The target was a DUF3253 domain-containing protein from Novosphingobium.

Target sequence: MKVDQRGARSEIVVDAELVNWMLVRDIDPFDHAKVRVRLAGQILKDRLGRFADRSWIITSPVRSRRHLIAAGAVVRTHGSTYRLLRRSDREDLELD

Starting nanobody, numbered sequentially like the target: QVQLQESGGGLVQAGGSLRLSCKASGITSSIKLATWYRQAPGKERELVALIFSDGVAATVDSVKGRFTISRDNVQNTVYLEMNNLKPEDTAVYYCNARFQGFPDSYWGQGTQVTVSS

Structure prediction before any mutation:
């Protein structure tokens, strides 16, 4: 969504929620310094109807600044916007 | 010296199936995280699927319901089962793995998958 046709600032649209989420690297096999960050997690309340609740998904690359990605945040990816719930408690996380 | 070797690629007609393997050698540690990527000529690389040590796995939307990632801890091997293949799945597929106790990840050489229409 661009500039709202109503001329007023629009509310951020949340497309789904993610629980047990984590950050994962998306690495270029030919240039290992070229890295993007994605979210992985269990999707809930998918407005687009593409996934059943609690399915494990990998999002498109994250657009939000890394330091703003935390439980409770609304995070934009290239494809969708997610509300992040509880972060994964895995000991083997890809990224902190 | 750690090596990952992909196999199982080939030429297949649209609607067909292939099973890719990524076998680790030269290391006794188990795979902590494995990821499949693909890249077609002239296109950006694409992360396809990942799997953790406990079997938690996920795929990207473009292959949902068609691709399944799995692992065999005894064989230290990761698989990508690809069903209902489409011409847009044509790419070189690469596996990446990180091992328990090692900070670096390792790459295979890639295996070509070609899906004819």
């Amino acid at each position: 969504m661009k500039v709202d046709q109503r001329g007023a600032r629009s509310e951020i649209v949340v497309d789904a929620e993610l629980v047990n989420w984590m950050l994962v690297r998306d690495i270029d096999p030919f240039d290992h310094a070229k890295v993007r960050v994605r979210l992985a997690g269990q999707i809930l309340k998918d407005r687009l109807g593409r996934f059943a609740d609690r399915s494990w998904i990998i999002t498109s690359p994250v657009r939000s600044r890394r330091h703003l990605i935390a439980a409770g945040a609304v995070v934009r990816t290239h494809g969708s916007t997610y509300r992040l719930l509880r972060r994964s408690d895995r000991e083997d996380l890809e990224l902190d | 010296q750690v090596q990952l070797q992909e196999s199982g690629g080939g030429l297949v007609q649209a609607g067909g199936s292939l099973r890719l393997s990524c076998k680790a050698s030269g290391i006794t540690s188990s795979i902590k995280l494995a990821t499949w990527y693909r890249q077609a000529p002239g296109k950006e690389r694409e992360l396809v699927a990942l799997i953790f040590s406990d079997g938690v796995a996920a795929t990207v939307d473009s292959v949902k319901g068609r691709f399944t990632i799995s692992r065999d801890n005894v064989q230290n091997t990761v698989y990508l089962e690809m069903n209902n293949l489409k011409p847009e799945d044509t790419a070189v597929y690469y596996c990446n793995a990180r091992f328990q106790g090692f900070p670096d990840s390792y790459w295979g050489q890639g295996t070509q998958v070609t899906v004819s229409s």

All structures and outcomes described here came from computed predictions, not from measurements of binding.

## Variant 1: S53F and A57L

In the binder's CDR2, Ser53 hydrogen-bonded to target Asp92, and Ala57 grazed target Trp56. Changing them to phenylalanine and leucine probably impaired binding severely, judged against the starting design, which served as the reference. Phe53 found no steady partner, Leu57 remained at the margin of Trp56, and binder Phe52 lost contact with target Arg90. The added bulk may have disturbed the loop, but neither change could be blamed individually.

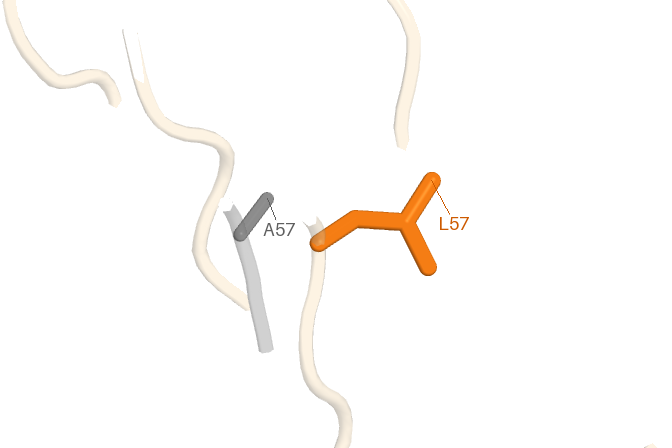
A57L, with no target residue near enough to draw; close-ups show old side chains in gray, new ones in orange and target residues in blue. In every panel, a dashed line is a polar contact in that particular model; the text follows the consensus of the predictions, so the two can differ.

## Variant 2: D54V

Asp54, also in CDR2, formed a salt bridge with target Arg90. When valine replaced it, the predicted advantage went to the reference by a wide margin. Val54 only brushed Arg90, and binder Arg45 lost its contacts with the target's Ile27 backbone and Pro29. Removing a charge that complemented the arginine was the likely cost.

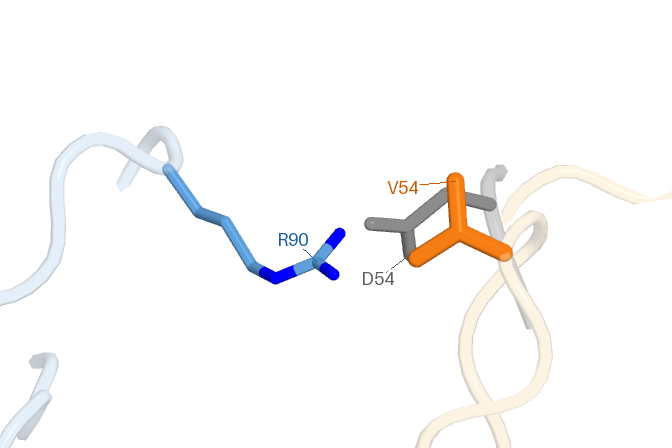
D54V beside target Arg90.

## Variant 3: A58W

The binder's Ala58, in CDR2, rested against the target strand carrying Trp56, Ile57 and Ile58. Compared with the reference, A58W produced much looser predicted binding. The tryptophan reached target Met22 and Ala40 and still touched Trp56 and Ile58, but lost Ile57. Its large ring probably prevented the close approach that a methyl group allowed.

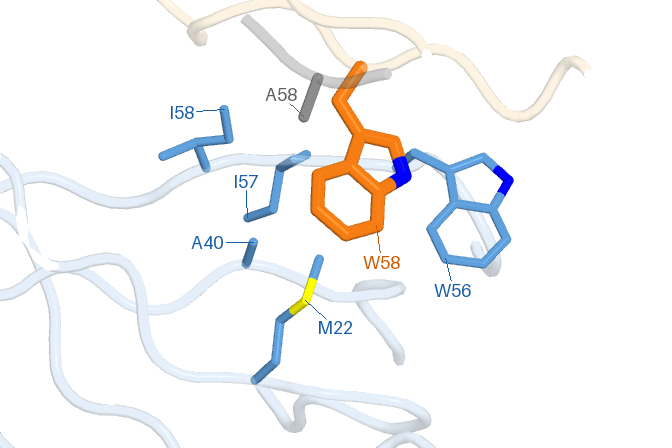
A58W among target Met22, Ala40, Trp56, Ile57 and Ile58.

## Variant 4: A58D

Aspartate was tried next in place of Ala58, against the same hydrophobic strand. Introduced into the reference, A58D produced a large loss in predicted binding. The complex could not be modelled with confidence, so the new contacts were unknown. Burying a carboxylate against nonpolar residues would plausibly have cost it its water without supplying a partner.

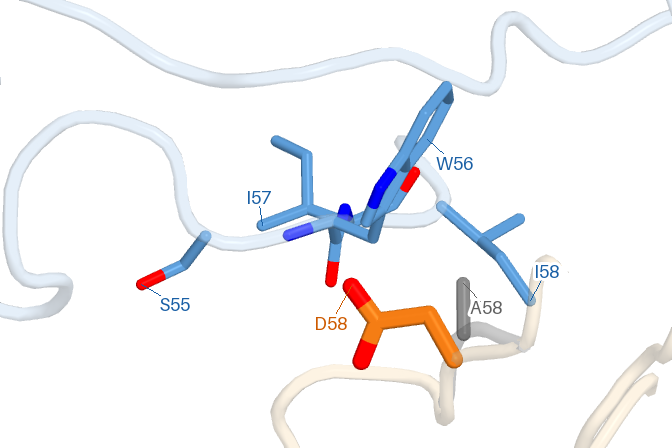
A58D laid onto the reference pose, with target Ser55, Trp56, Ile57 and Ile58.

## Variant 5: S53A

This change removed the hydroxyl through which binder Ser53 bonded to target Asp92. It probably made little or no difference to binding, and the reference was retained. Ala53 had no persistent contact, and binder Arg45 lost its hold on target Ile27 and Pro29. The serine's hydrogen bond thus appeared dispensable, perhaps because water could replace it.

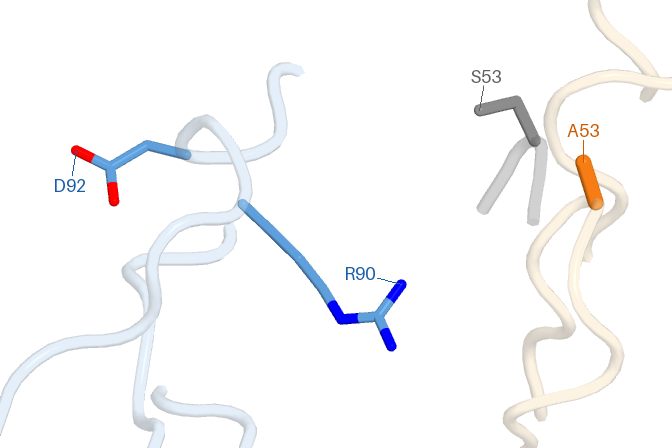
S53A near target Arg90 and Asp92.

## Variant 6: D54W

Tryptophan replaced binder Asp54, the salt-bridge partner of target Arg90. In predicted binding, the advantage lay with the reference. Trp54 packed against target Met22 and Arg90, while binder Phe52 exchanged Arg90 for target Trp56, and binder Thr35 and Trp107 gained contacts. This packing may explain why the penalty was milder than with valine, but neither hydrophobic residue made up for the charge pair.

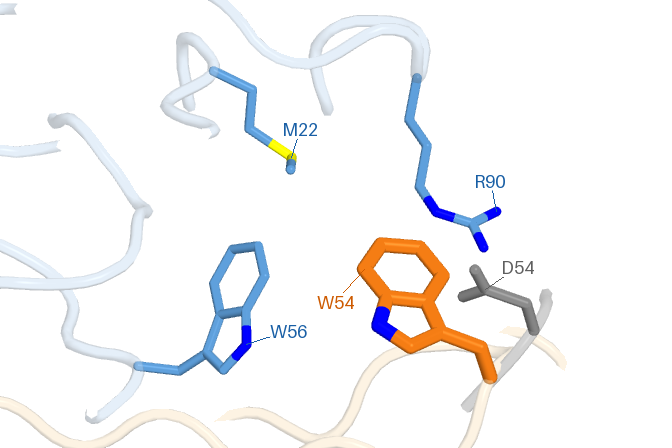
D54W with target Met22, Trp56 and Arg90.

## Variant 7: K32H and L33N

In CDR1, Lys32 lay against target Asp92 and Leu33 against target Glu94. Histidine and asparagine at these positions produced looser predicted binding than the reference. His32 made no lasting contact, and Asn33 only skimmed target Leu93, although binder Tyr37 gained a hydrogen bond to target Asp26. Losing positive charge near an acidic stretch, losing leucine packing, or both could have been responsible.

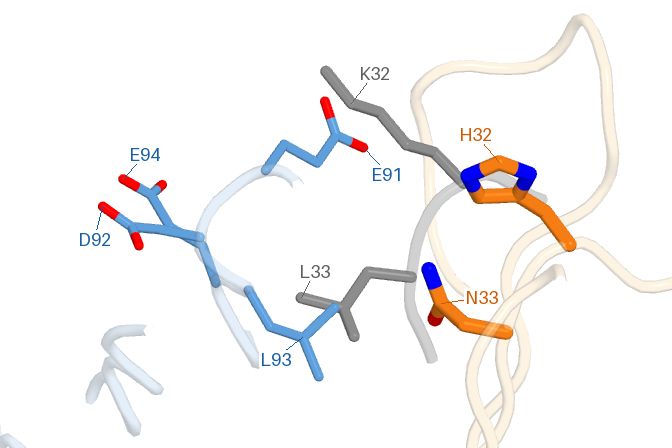
K32H and L33N beside target Glu91, Asp92, Leu93 and Glu94.

## Variant 8: S53W and T59D

Binder Ser53 bonded to target Asp92, while Thr59, further along CDR2, lightly touched target Ile57 and Ile58. Introduced into the reference, S53W and T59D produced no net change in predicted binding and were not kept. Trp53 had no stable partner, and Asp59 made a backbone-to-backbone hydrogen bond with Ile58. Unless the changes offset each other, position 53 tolerated bulk, casting suspicion on A57L in the first variant.

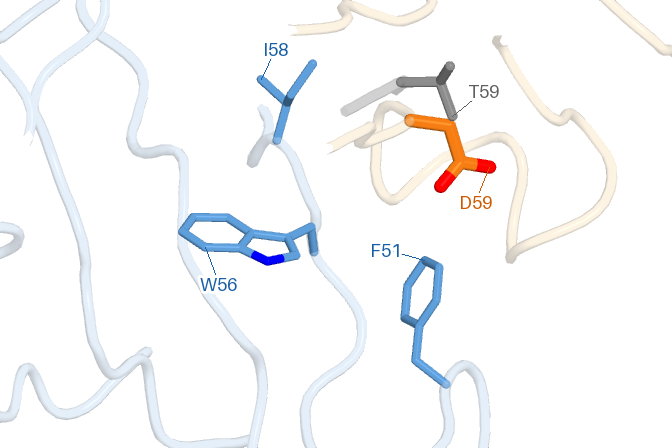
T59D with target Phe51, Trp56 and Ile58.

## Variant 9: K32D and R98E

Binder Lys32 touched target Asp92, and Arg98 in CDR3 sat near the like-charged target Arg25. Reversing both binder charges probably impaired binding greatly. Neither acid found a steady contact, the binder shifted on the target, and binder Arg45 lost its salt bridge to target Asp26. Repulsion from the target's acidic stretch between Glu91 and Asp96 was a plausible cause, though the changes were not separated.

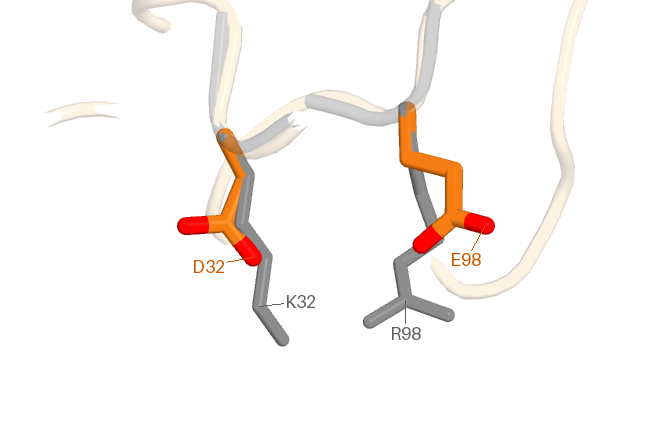
K32D and R98E, with the earlier binder laid onto the new pose and no target residue near enough to draw.

## Variant 10: R98D

Here only binder Arg98, the neighbour of target Arg25, was changed, this time to aspartate. The predicted comparison favored the reference. Asp98 engaged no target residue consistently, so the contacts did not explain the loss. Attraction between the arginine and the target's acidic C-terminus may have outweighed any repulsion from Arg25.

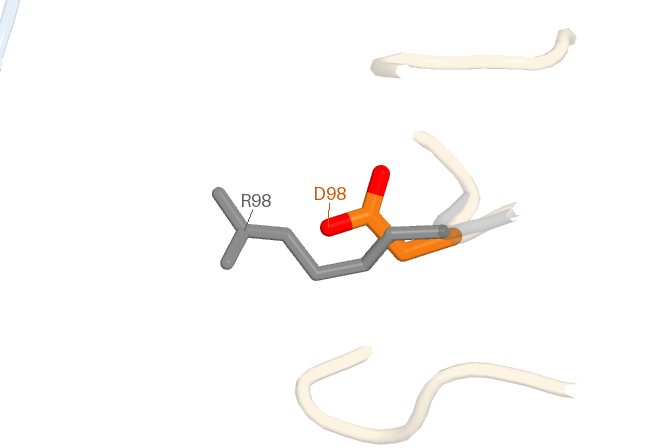
R98D, with the earlier binder laid onto the new pose and no target residue close enough to show.

## Variant 11: T35W

Thr35, in CDR1, had no steady contact with the target. Compared with the reference, T35W produced tighter predicted binding, and this variant became the new reference. Trp35 packed against target Leu95, binder Leu33 gained contact with target Leu93, and binder Tyr37 hydrogen-bonded to target Asp26. The indole ring apparently spanned a gap that threonine could not, covering hydrophobic surface on the target's C-terminal strand.

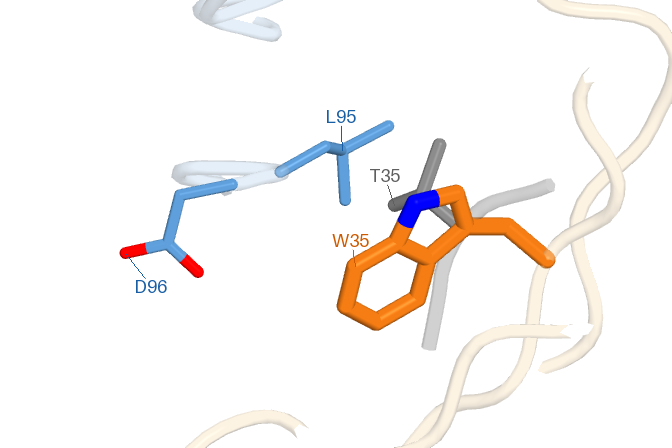
T35W beside target Leu95 and Asp96.

## Variant 12: S105R

In the new reference, CDR3 residue Ser105 hydrogen-bonded to target Asp96. Introducing arginine there produced a large predicted loss in binding. Arg105 formed a salt bridge with target Glu94 and bonded to the target's Arg25 backbone, but the Trp35, Leu33 and Tyr37 contacts just gained all disappeared. The long side chain probably displaced the C-terminal strand, trading good packing for less useful polar contacts.

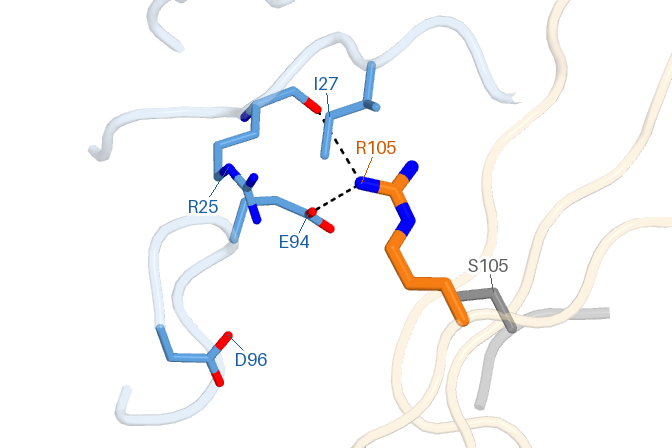
S105R with target Arg25, Ile27, Glu94 and Asp96.

## Variant 13: A58R

Binder Ala58 still sat against target Trp56, Ile57 and Ile58. Changing it to arginine probably weakened binding drastically. No reliable binding arrangement emerged. Since an aromatic, an acidic and a basic replacement had all fared badly, the simplest inference was that the site had room only for a small, uncharged side chain.

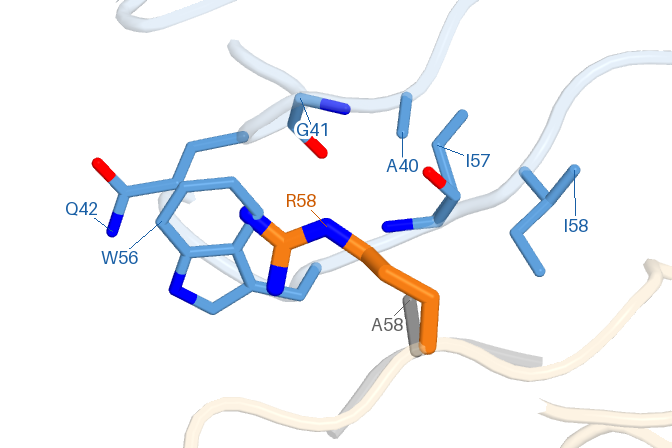
A58R laid onto the reference pose, with target Ala40, Gly41, Gln42, Trp56, Ile57 and Ile58.

## Variant 14: T59H and F102L

Binder Thr59 now shared a backbone hydrogen bond with target Ile58, whereas Phe102 in CDR3 had no regular partner. With histidine and leucine in their places, the predicted advantage went to the variant, which became the reference. His59 kept the backbone bond and Leu102 stayed clear of the target. The contacts offered no explanation for the gain, and neither change could be credited alone.

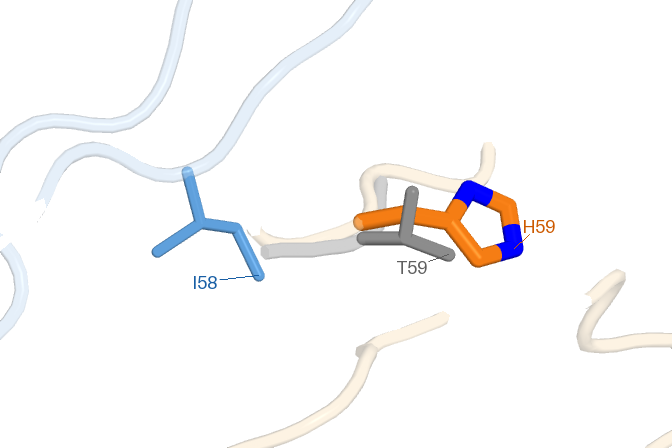
T59H beside target Ile58.

## Variant 15: F52I

Phe52, in CDR2, packed against target Met22, Arg90 and Leu93. Compared with the reference, F52I produced tighter predicted binding and was carried forward. Ile52 kept Met22 and Leu93, while both it and binder Val56 lost Arg90. Binder Lys32 gained a salt bridge to target Glu91, and binder Leu33 and Leu50 reached target Leu95 and Val24, respectively. The smaller, branched side chain may have let the surrounding surfaces settle closer together.

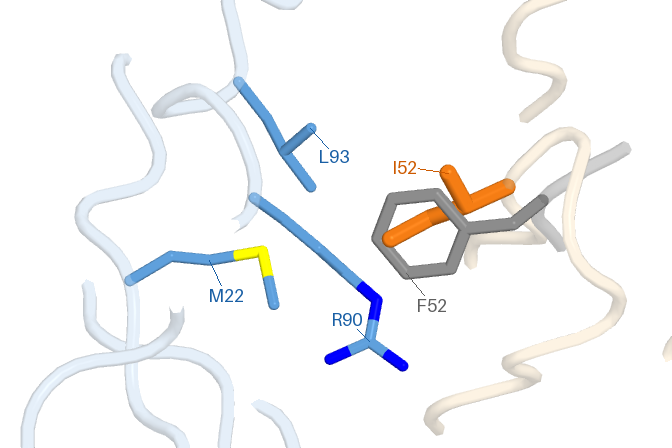
F52I with target Met22, Arg90 and Leu93.

## Variant 16: L50R

The binder's Leu50, in CDR2, nestled among target Val24, Ile58 and Leu93. Introduced into the reference, L50R produced a large loss in predicted binding. The variant could not be placed on the target with confidence. A long, charged side chain was presumably ill suited to this hydrophobic cluster.

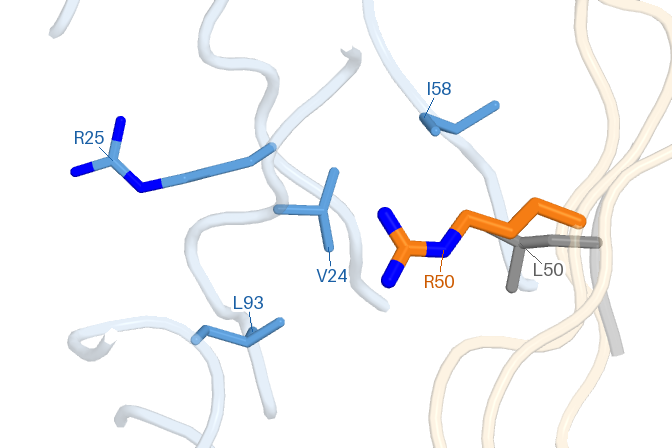
L50R with target Val24, Arg25, Ile58 and Leu93.

## Variant 17: L50F and S105I

Binder Leu50 occupied that same cluster, and Ser105 bonded to target Asp96. Replacing them with phenylalanine and isoleucine probably impaired binding. Phe50 kept Ile58 and Leu93 but exchanged Val24 for target Ala40, and Ile105 touched Asp96 without a hydrogen bond. Binder Tyr37, Leu47 and Asp61 lost packing against target Asp26, Arg38 and Phe51, respectively. Crowding at position 50, the missing bond at 105, or both might have accounted for the result.

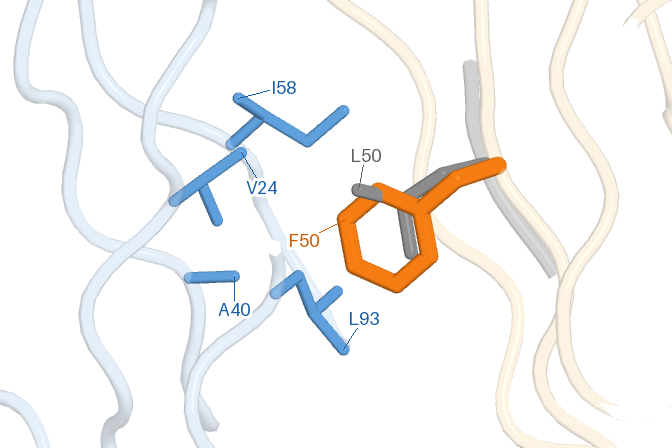
L50F with target Val24, Ala40, Ile58 and Leu93.

## The final design

The best design was variant 15, which carried T35W, F52I, T59H and F102L. Its interface was modelled with confidence, and its predicted binding was far better than that of the starting nanobody.

Final sequence: QVQLQESGGGLVQAGGSLRLSCKASGITSSIKLAWWYRQAPGKERELVALIISDGVAAHVDSVKGRFTISRDNVQNTVYLEMNNLKPEDTAVYYCNARFQGLPDSYWGQGTQVTVSS

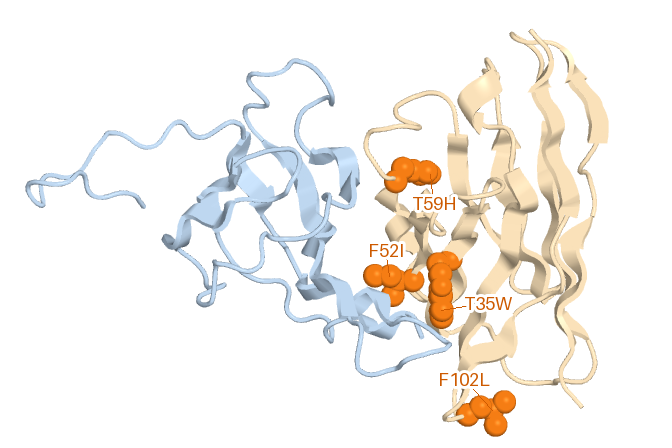
The final complex, with the target in pale blue, the binder in pale orange and the side chains that differ from the start as orange spheres.

## What the target wanted from a binder

The predictions favored close hydrophobic packing on the target's strands, with side chains sized to each site. Binder position 35 benefited from tryptophan against target Leu95, whereas position 52 did better with isoleucine than phenylalanine against Met22 and Leu93. Leu50 suited the cluster of Val24, Ile58 and Leu93, and position 58 favored alanine against the strand from Trp56 to Ile58. Binder Leu33, Leu47, Val56 and Val60 completed this surface, and residue 59 paired with the target through its backbone.

Around this core, the predictions favored complementary polar groups: binder Asp54 opposite target Arg90, and Arg98 and Ser105 beside target Asp96. Binder Lys32 paired with Glu91, although it was never changed alone. Framework residues Tyr37, Glu44, Arg45, Asp61 and Lys64 also touched the target but went untested, while position 53 appeared permissive.

The changes to avoid, on these predictions, were bulk or charge at 58, arginine at 50 or 105, hydrophobic replacements for Asp54, and acidic residues at 98. A new salt bridge or a wider reach was not enough when it came at the expense of the existing fit.